Q: The target is a bacterial RelE/ParE family toxin from a type II toxin-antitoxin system.

Target sequence: MEVRVTKRAQAHIDRAALWWDENRPLAPEAFDEELAEAFSLLSAEPGIGAPVLNVHARGVRRVHLARVHYYLYYRVRGSRVEVLALWHTSRGIGPFL

Starting nanobody, numbered sequentially: QVQLQESGGGLVQAGGSLRLSCAASGSIDDKTTVTWYRQAPGKQREWVATMLGSGTKVYASSVEGRFTLSRDNAKNTVYLQMNSLKPEDTAVYYCNLLRLRKRYWGQGTQVTVSS

This is the structural model for those sequences.
Amino acid sequence: MEVRVTKRAQAHIDRAALWWDENRPLAPEAFDEELAEAFSLLSAEPGIGAPVLNVHARGVRRVHLARVHYYLYYRVRGSRVEVLALWHTSRGIGPFL
Amino acid sequence: QVQLQESGGGLVQAGGSLRLSCAASGSIDDKTTVTWYRQAPGKQREWVATMLGSGTKVYASSVEGRFTLSRDNAKNTVYLQMNSLKPEDTAVYYCNLLRLRKRYWGQGTQVTVSS
Repeated sequence: MEVRVTKRAQAHIDRAALWWDENRPLAPEAFDEELAEAFSLLSAEPGIGAPVLNVHARGVRRVHLARVHYYLYYRVRGSRVEVLALWHTSRGIGPFL
Repeated sequence: QVQLQESGGGLVQAGGSLRLSCAASGSIDDKTTVTWYRQAPGKQREWVATMLGSGTKVYASSVEGRFTLSRDNAKNTVYLQMNSLKPEDTAVYYCNLLRLRKRYWGQGTQVTVSS
């Protein structure tokens, strides 16, 4: 299944990648590796993520990028997976979706 | 150690096309993820597109439909075909290779799109 990244999610990814490079230099590959694994998982098994029920958008799921402490939020739209947000697990309020 | 060399950048008018190459000194195979980033002067590095080892391609929304990834494993090379170029695409383009928990960067190639 094709994976698309929204403009908003792209901005989250850019910001997280830069933060990781600057603040976790002992594991520089970890963010890129976790993101690539998430894209691969979503392409092959888009139903694997946990349902997210406390958002306005329907059909939202998330997967955990455990090594780097992010959730990747997505939904299935037709024949595509749409990545909606990348969100740090420690934030008290989830992304507005 | 894997070394990466980007090429194919240059000056092009808006609406034009360029093909960037990322040539690796090591293997590009089903365990290799290749990512293109770009950075314009005074801006943060921006993710552009990722090719997974499986051949799955993921694009930033700003380039989807205009940019296309491909690869030639026999030549250890990944390509970024850039069509319908806009002045906003002006940047240094870097390829990044991730394989077996190691990450490698190229030196970058300049793309300049004039109006």

A: Every structure and outcome discussed here is a computational prediction, not a measurement.

Q: What happens in the first round, with N96V, R101V and R103N?

A: The modelled interface deteriorates sharply, and no reliable pose emerges. In the starting CDR3, Arg103 forms salt bridges with target Asp21 and Asp32, Asn96 grazes Asp32, and Arg101 sits near the target's like-charged Arg67. Losing the salt bridges may outweigh any relief from repulsion. The starting design remains the current lead.

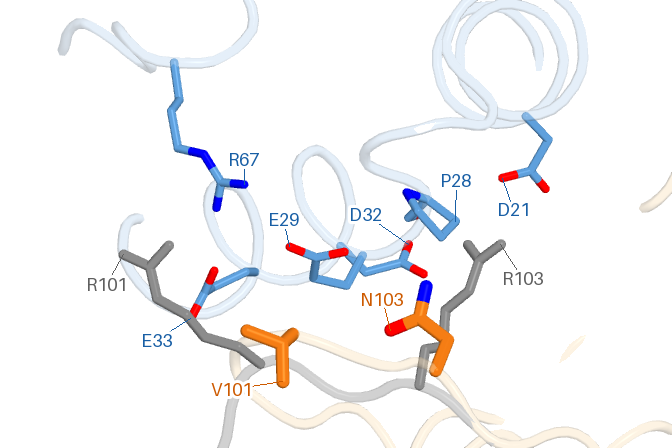
R103N and R101V are overlaid on the earlier pose near target Asp21, Asp32 and Arg67, with old side chains gray, new ones orange and target residues blue. In every panel, a dashed line is a polar contact in that particular model; the text goes by what most predictions agree on, which may be fewer bonds.

Q: How about L52T, T56V and K57R in CDR2?

A: The modelled interface improves, and all three are carried forward. Leu52 lies against target Ala36, Phe39 and Ser40; the smaller Thr52 keeps Ala36 and hydrogen-bonds to Ser40. Val56 rests on target Ser43, which threonine only brushes, while position 57 stays marginal. Binder Trp47 and Thr50 now reach Phe39, and Trp47 trades target Gln10 for Ile13. Better hydrophobic packing may contribute, but no single replacement can take the credit.

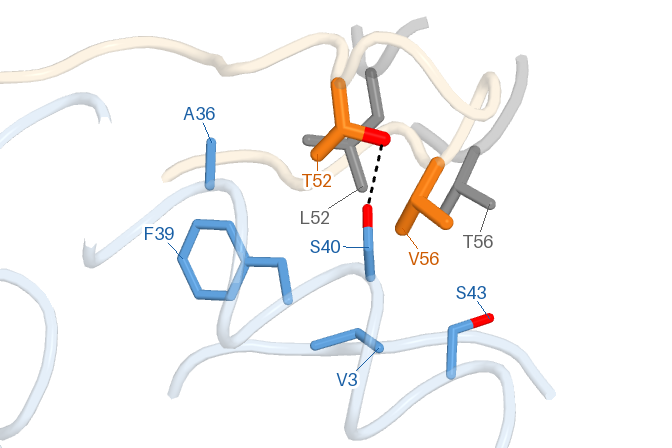
L52T and T56V appear with target Ala36, Phe39, Ser40 and Ser43.

Q: What do T50S, S54G and R103Y do?

A: They are predicted to be very damaging. Trimming binder Thr50 removes its packing against target Phe39, and Gly54 lacks the hydroxyl that bonds to target Ser40. Tyr103 still lies along target Pro28 and Glu29 and hydrogen-bonds to Asp32, but a neutral ring cannot form arginine's salt bridges.

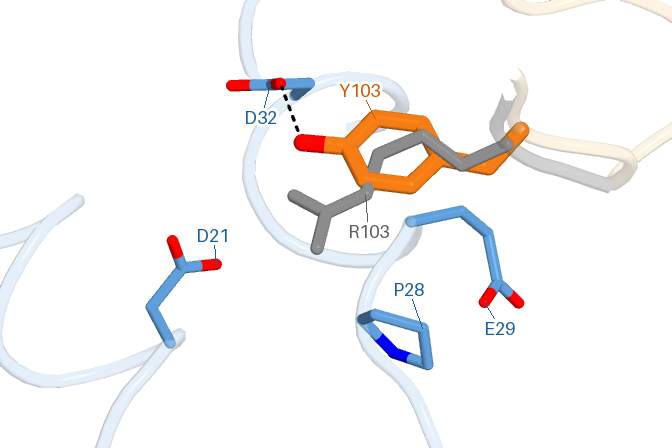
R103Y is shown beside target Asp21, Pro28, Glu29 and Asp32.

Q: And T52P, R57I and L98F?

A: The modelled interface deteriorates greatly, leaving no trustworthy pose. Proline cannot supply Thr52's hydrogen bond to target Ser40, and phenylalanine may be too bulky where Leu98 meets target Glu29, Asp32 and Glu33. Binder Arg57 has little contact to lose.

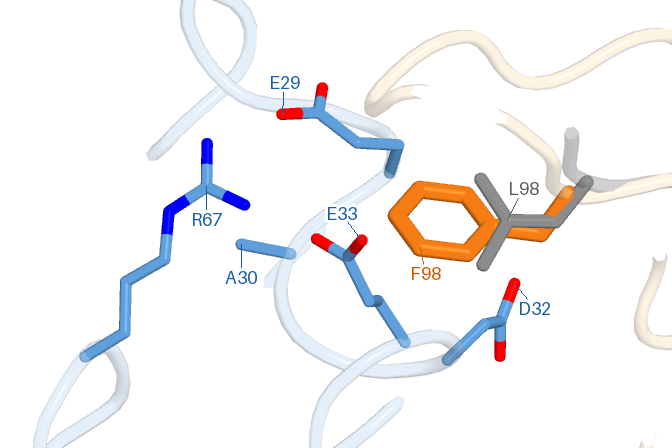
L98F is overlaid on the earlier pose near target Glu29, Asp32 and Glu33.

Q: What does V58F do alone?

A: This replacement is predicted to be severely damaging. Binder Val58 nestles against target Val3 and Phe39, whereas the variant cannot be placed with confidence. Both side chains are hydrophobic, so the likely problem is room for the ring.

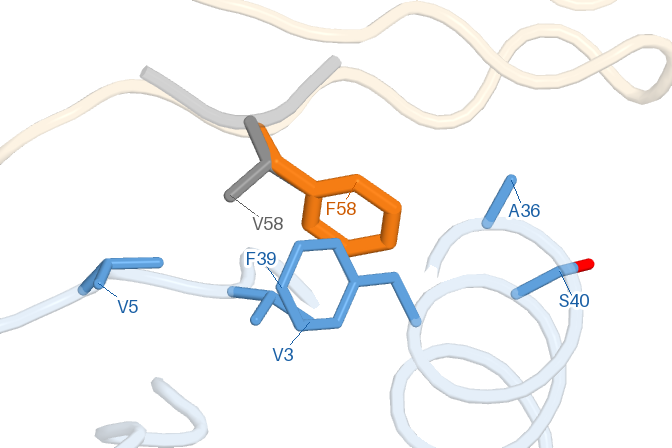
V58F is drawn with target Val3, Val5 and Phe39.

Q: What follows from T33L, T50Y and R101Q?

A: The modelled interface deteriorates markedly. Leu33 in CDR1 adds target Asp32 to its Ala36 contact, and Tyr50 adds target Leu35 to Phe39. However, binder Trp47 loses target Ile13 and Phe39, and Gln101 gives up arginine's salt bridge to target Glu33. The larger side chains may gain their contacts at the tryptophan's expense.

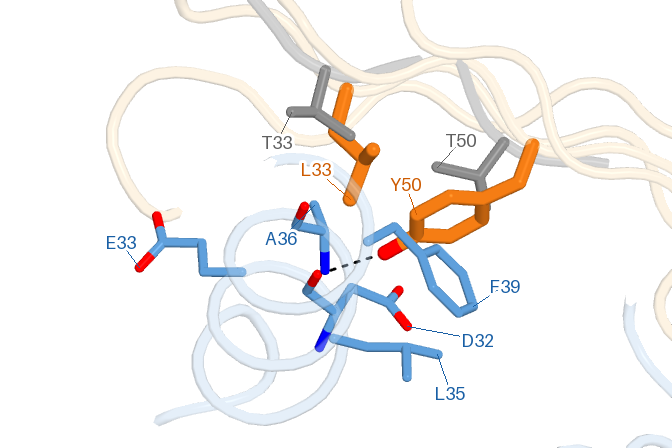
T50Y and T33L appear with target Asp32, Leu35, Ala36 and Phe39.

Q: How do V56I, N96D and L98F fare?

A: The combination is predicted to be highly damaging, with no dependable pose. Asp96 would put a negative charge near target Asp32. Ile56 and Phe98 would add bulk where the current lead already touches the target, at Ser43 and around Glu29 respectively. Any of these could be responsible.

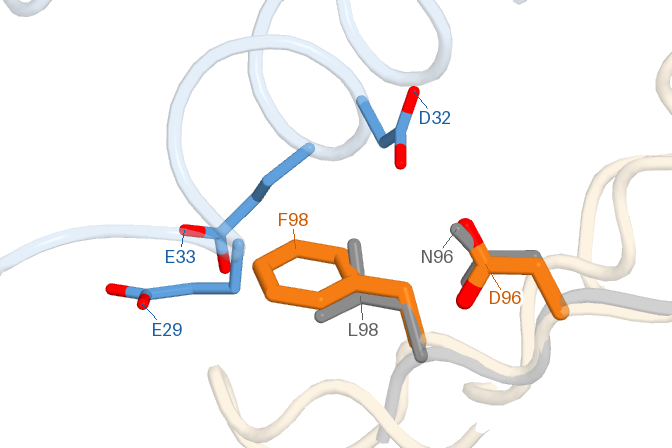
L98F and N96D are placed on the earlier pose beside target Glu29, Asp32 and Glu33.

Q: What about T52L and V56T, both reversions, together with R101G?

A: The modelled interface deteriorates steeply. Leu52 regains target Phe39 but loses the hydrogen bond to Ser40, while binder Trp47 and Thr50 come away from Phe39. Thr56 hardly reaches target Ser43, and Gly101 drops the salt bridge to target Glu33. The earlier repacking is undone, suggesting that leucine competes with other binder residues for Phe39.

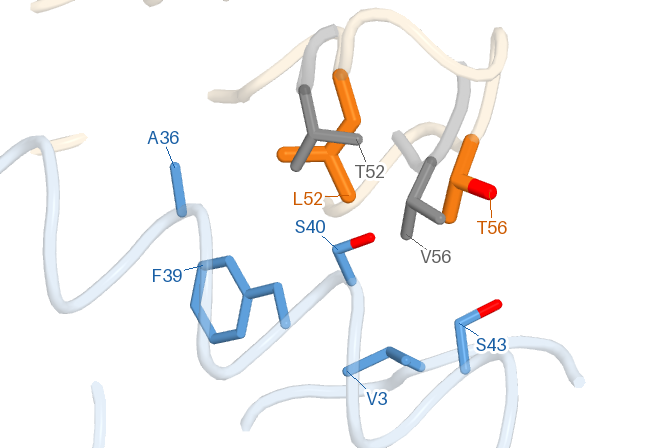
T52L and V56T are shown with target Ala36, Phe39, Ser40 and Ser43.

Q: What is the outcome of T50F, L98N and R103F?

A: They are predicted to be strongly damaging. Phe50 spreads across target Leu35, Ala36 and Phe39, and binder Trp47 loses Phe39, as it does with Tyr50. Asn98 exchanges leucine's packing for a hydrogen bond to the backbone of target Glu29. Phe103 still covers target Pro28 and Glu29 but forfeits the salt bridges.

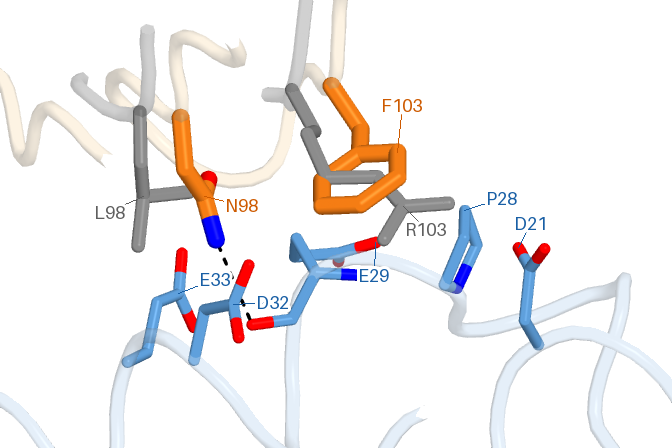
R103F and L98N appear among target Asp21, Pro28, Glu29, Asp32 and Glu33.

Q: And the round with V56T, R101G and R103K?

A: The modelled interface deteriorates, though less drastically. Lys103 preserves the salt bridges to target Asp21 and Asp32, but loses arginine's hydrogen bond to the Pro28 backbone and its packing along Pro28 and Glu29. Thr56 touches target Phe39 as well as Ser43, and Gly101 loses the bridge to target Glu33. Charge may be only part of what Arg103 offers, although its effect is not isolated.

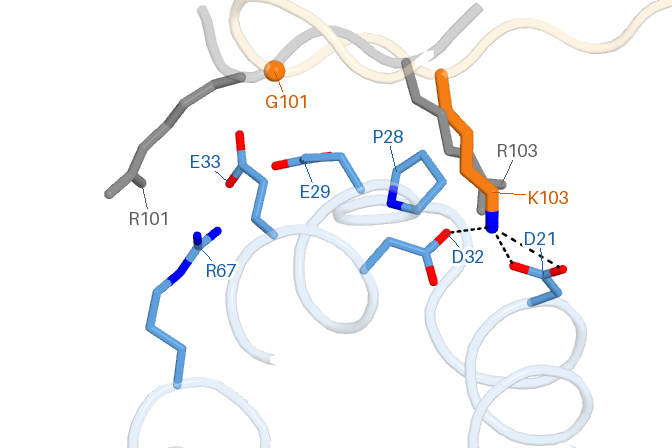
R103K and R101G are drawn with target Asp21, Pro28, Glu29, Asp32 and Glu33.

Q: What does R101H do by itself?

A: It is predicted to be tolerated, with no clear gain, so the current lead keeps arginine. Histidine replaces the salt bridge to target Glu33 with a hydrogen bond and packing, and avoids the like charge near target Arg67. These effects may roughly cancel.

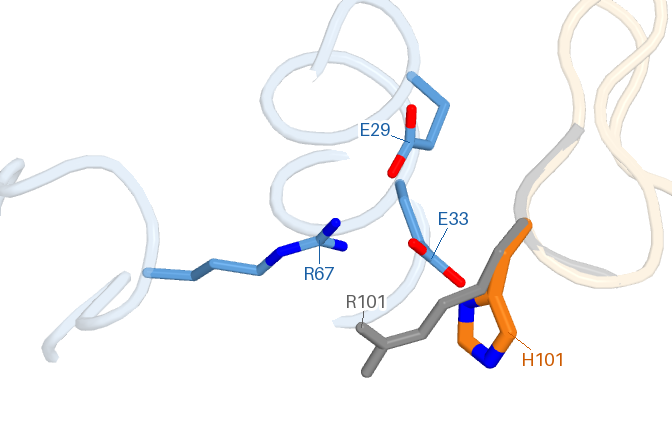
R101H is shown with target Glu29, Glu33 and Arg67.

Q: And L98I?

A: This replacement is predicted to be advantageous and joins the current lead. Isoleucine touches the same target residues as leucine: Glu29, Asp32 and Glu33. Elsewhere, binder Tyr37 gains packing against target Asp32, and binder Thr50 against target Ala36. Branching nearer the backbone may seat this helix more snugly, though the contacts at position 98 do not explain the gain.

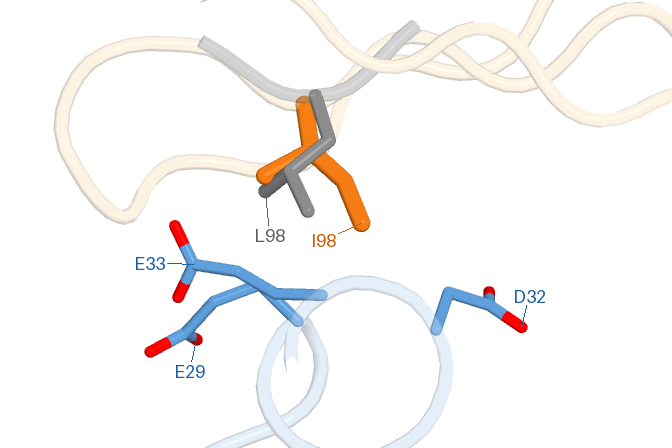
L98I appears beside target Glu29, Asp32 and Glu33.

Q: What comes of T33G, T52R and V56I?

A: The modelled interface deteriorates badly, and the pose becomes uncertain. Glycine removes the side chain resting on target Ala36, arginine is far longer than the threonine fitted against Ala36 and Ser40, and isoleucine adds bulk at target Ser43. Lost packing and crowding are both plausible.

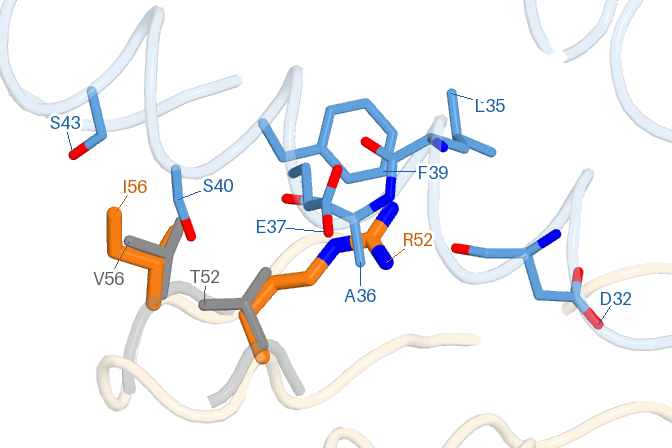
T52R and V56I are overlaid on the earlier pose near target Ala36, Phe39, Ser40 and Ser43.

Q: How does R101G fare on its own?

A: The modelled interface is about as good as before, and the current lead stays. Glycine gives up both the salt bridge to target Glu33 and the like-charge contact with Arg67. This suggests that the earlier combinations containing R101G suffer mainly from their other replacements, although they also lack Ile98.

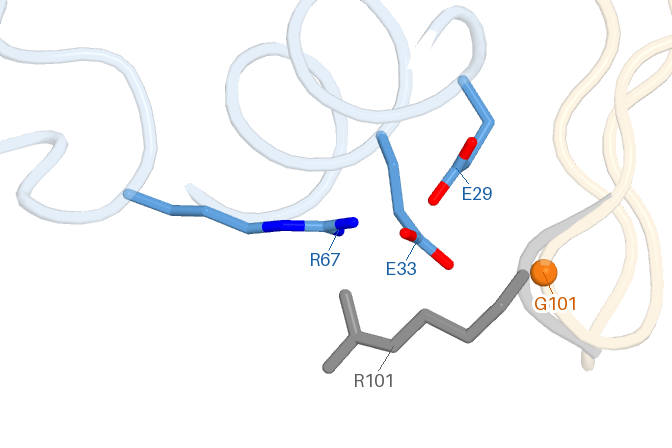
R101G is drawn with target Glu29, Glu33 and Arg67.

Q: What about V58R, Y59K and R101T?

A: Together they are predicted to be very damaging, and no convincing pose results. Binder Tyr59 only skims target Val5, and position 101 accepts other residues. Suspicion therefore falls on Arg58, which would push a long, charged chain against the target's hydrophobic Val3 and Phe39.

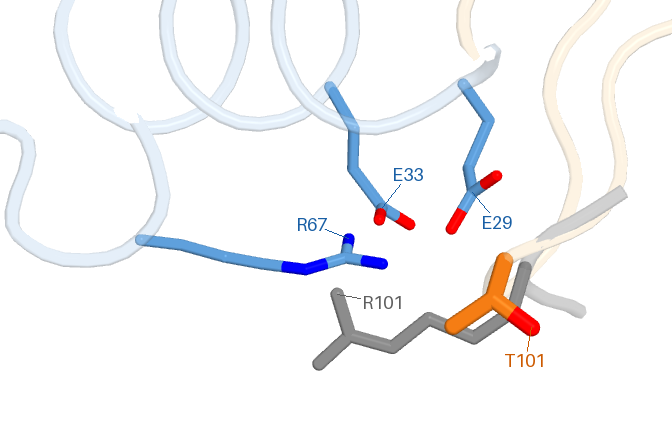
R101T is placed on the earlier pose beside target Glu29, Glu33 and Arg67.

Q: And T52D, V58T and R103I?

A: The modelled interface deteriorates severely, without a reliable placement. Asp52 would bring charge against target Ala36, and Thr58 a hydroxyl against target Val3 and Phe39. Ile103 cannot keep arginine's salt bridge to target Asp21. Their separate effects are unknown.

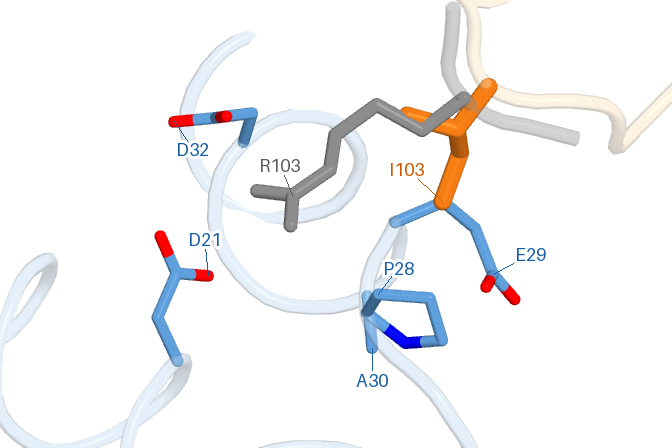
R103I is overlaid on the earlier pose near target Asp21, Pro28 and Glu29.

Q: Which design is best overall?

A: It carries L52T, T56V, K57R and L98I. Its interface is modelled with confidence and improves greatly on the start.

Final sequence: QVQLQESGGGLVQAGGSLRLSCAASGSIDDKTTVTWYRQAPGKQREWVATMTGSGVRVYASSVEGRFTLSRDNAKNTVYLQMNSLKPEDTAVYYCNLIRLRKRYWGQGTQVTVSS

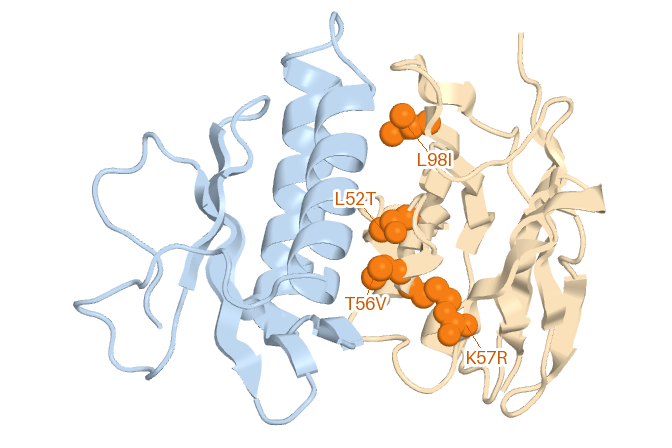
The final complex shows the target in pale blue and the binder in pale orange, with side chains that differ from the start as orange spheres.

Q: What does this target want from a binder?

A: The predictions favor compact side chains around target Phe39, leaving room for binder Trp47: Thr50, a small hydrophobic Val58, and Val56 against target Ser43. The hydroxyls of binder Thr52 and Ser54 pair with target Ser40. In CDR3, they favor aliphatic Ile98 against the target helix and Arg103, which combines packing with a salt bridge to target Asp21. Position 101 is permissive.

The framework also carries much of the modelled interface, although no round varies it: binder Tyr37, Arg45, Ser62 and Glu64 make polar contacts with target Asp32, Asp21, Gln10 and Arg4, respectively.

The predictions disfavor aromatic rings at binder positions 50, 58 and 98, bulk or charge at 52, polarity at 58, and replacing Arg103. Of these warnings, only the ring at 58 rests on a single replacement; the rest are inferred from combinations.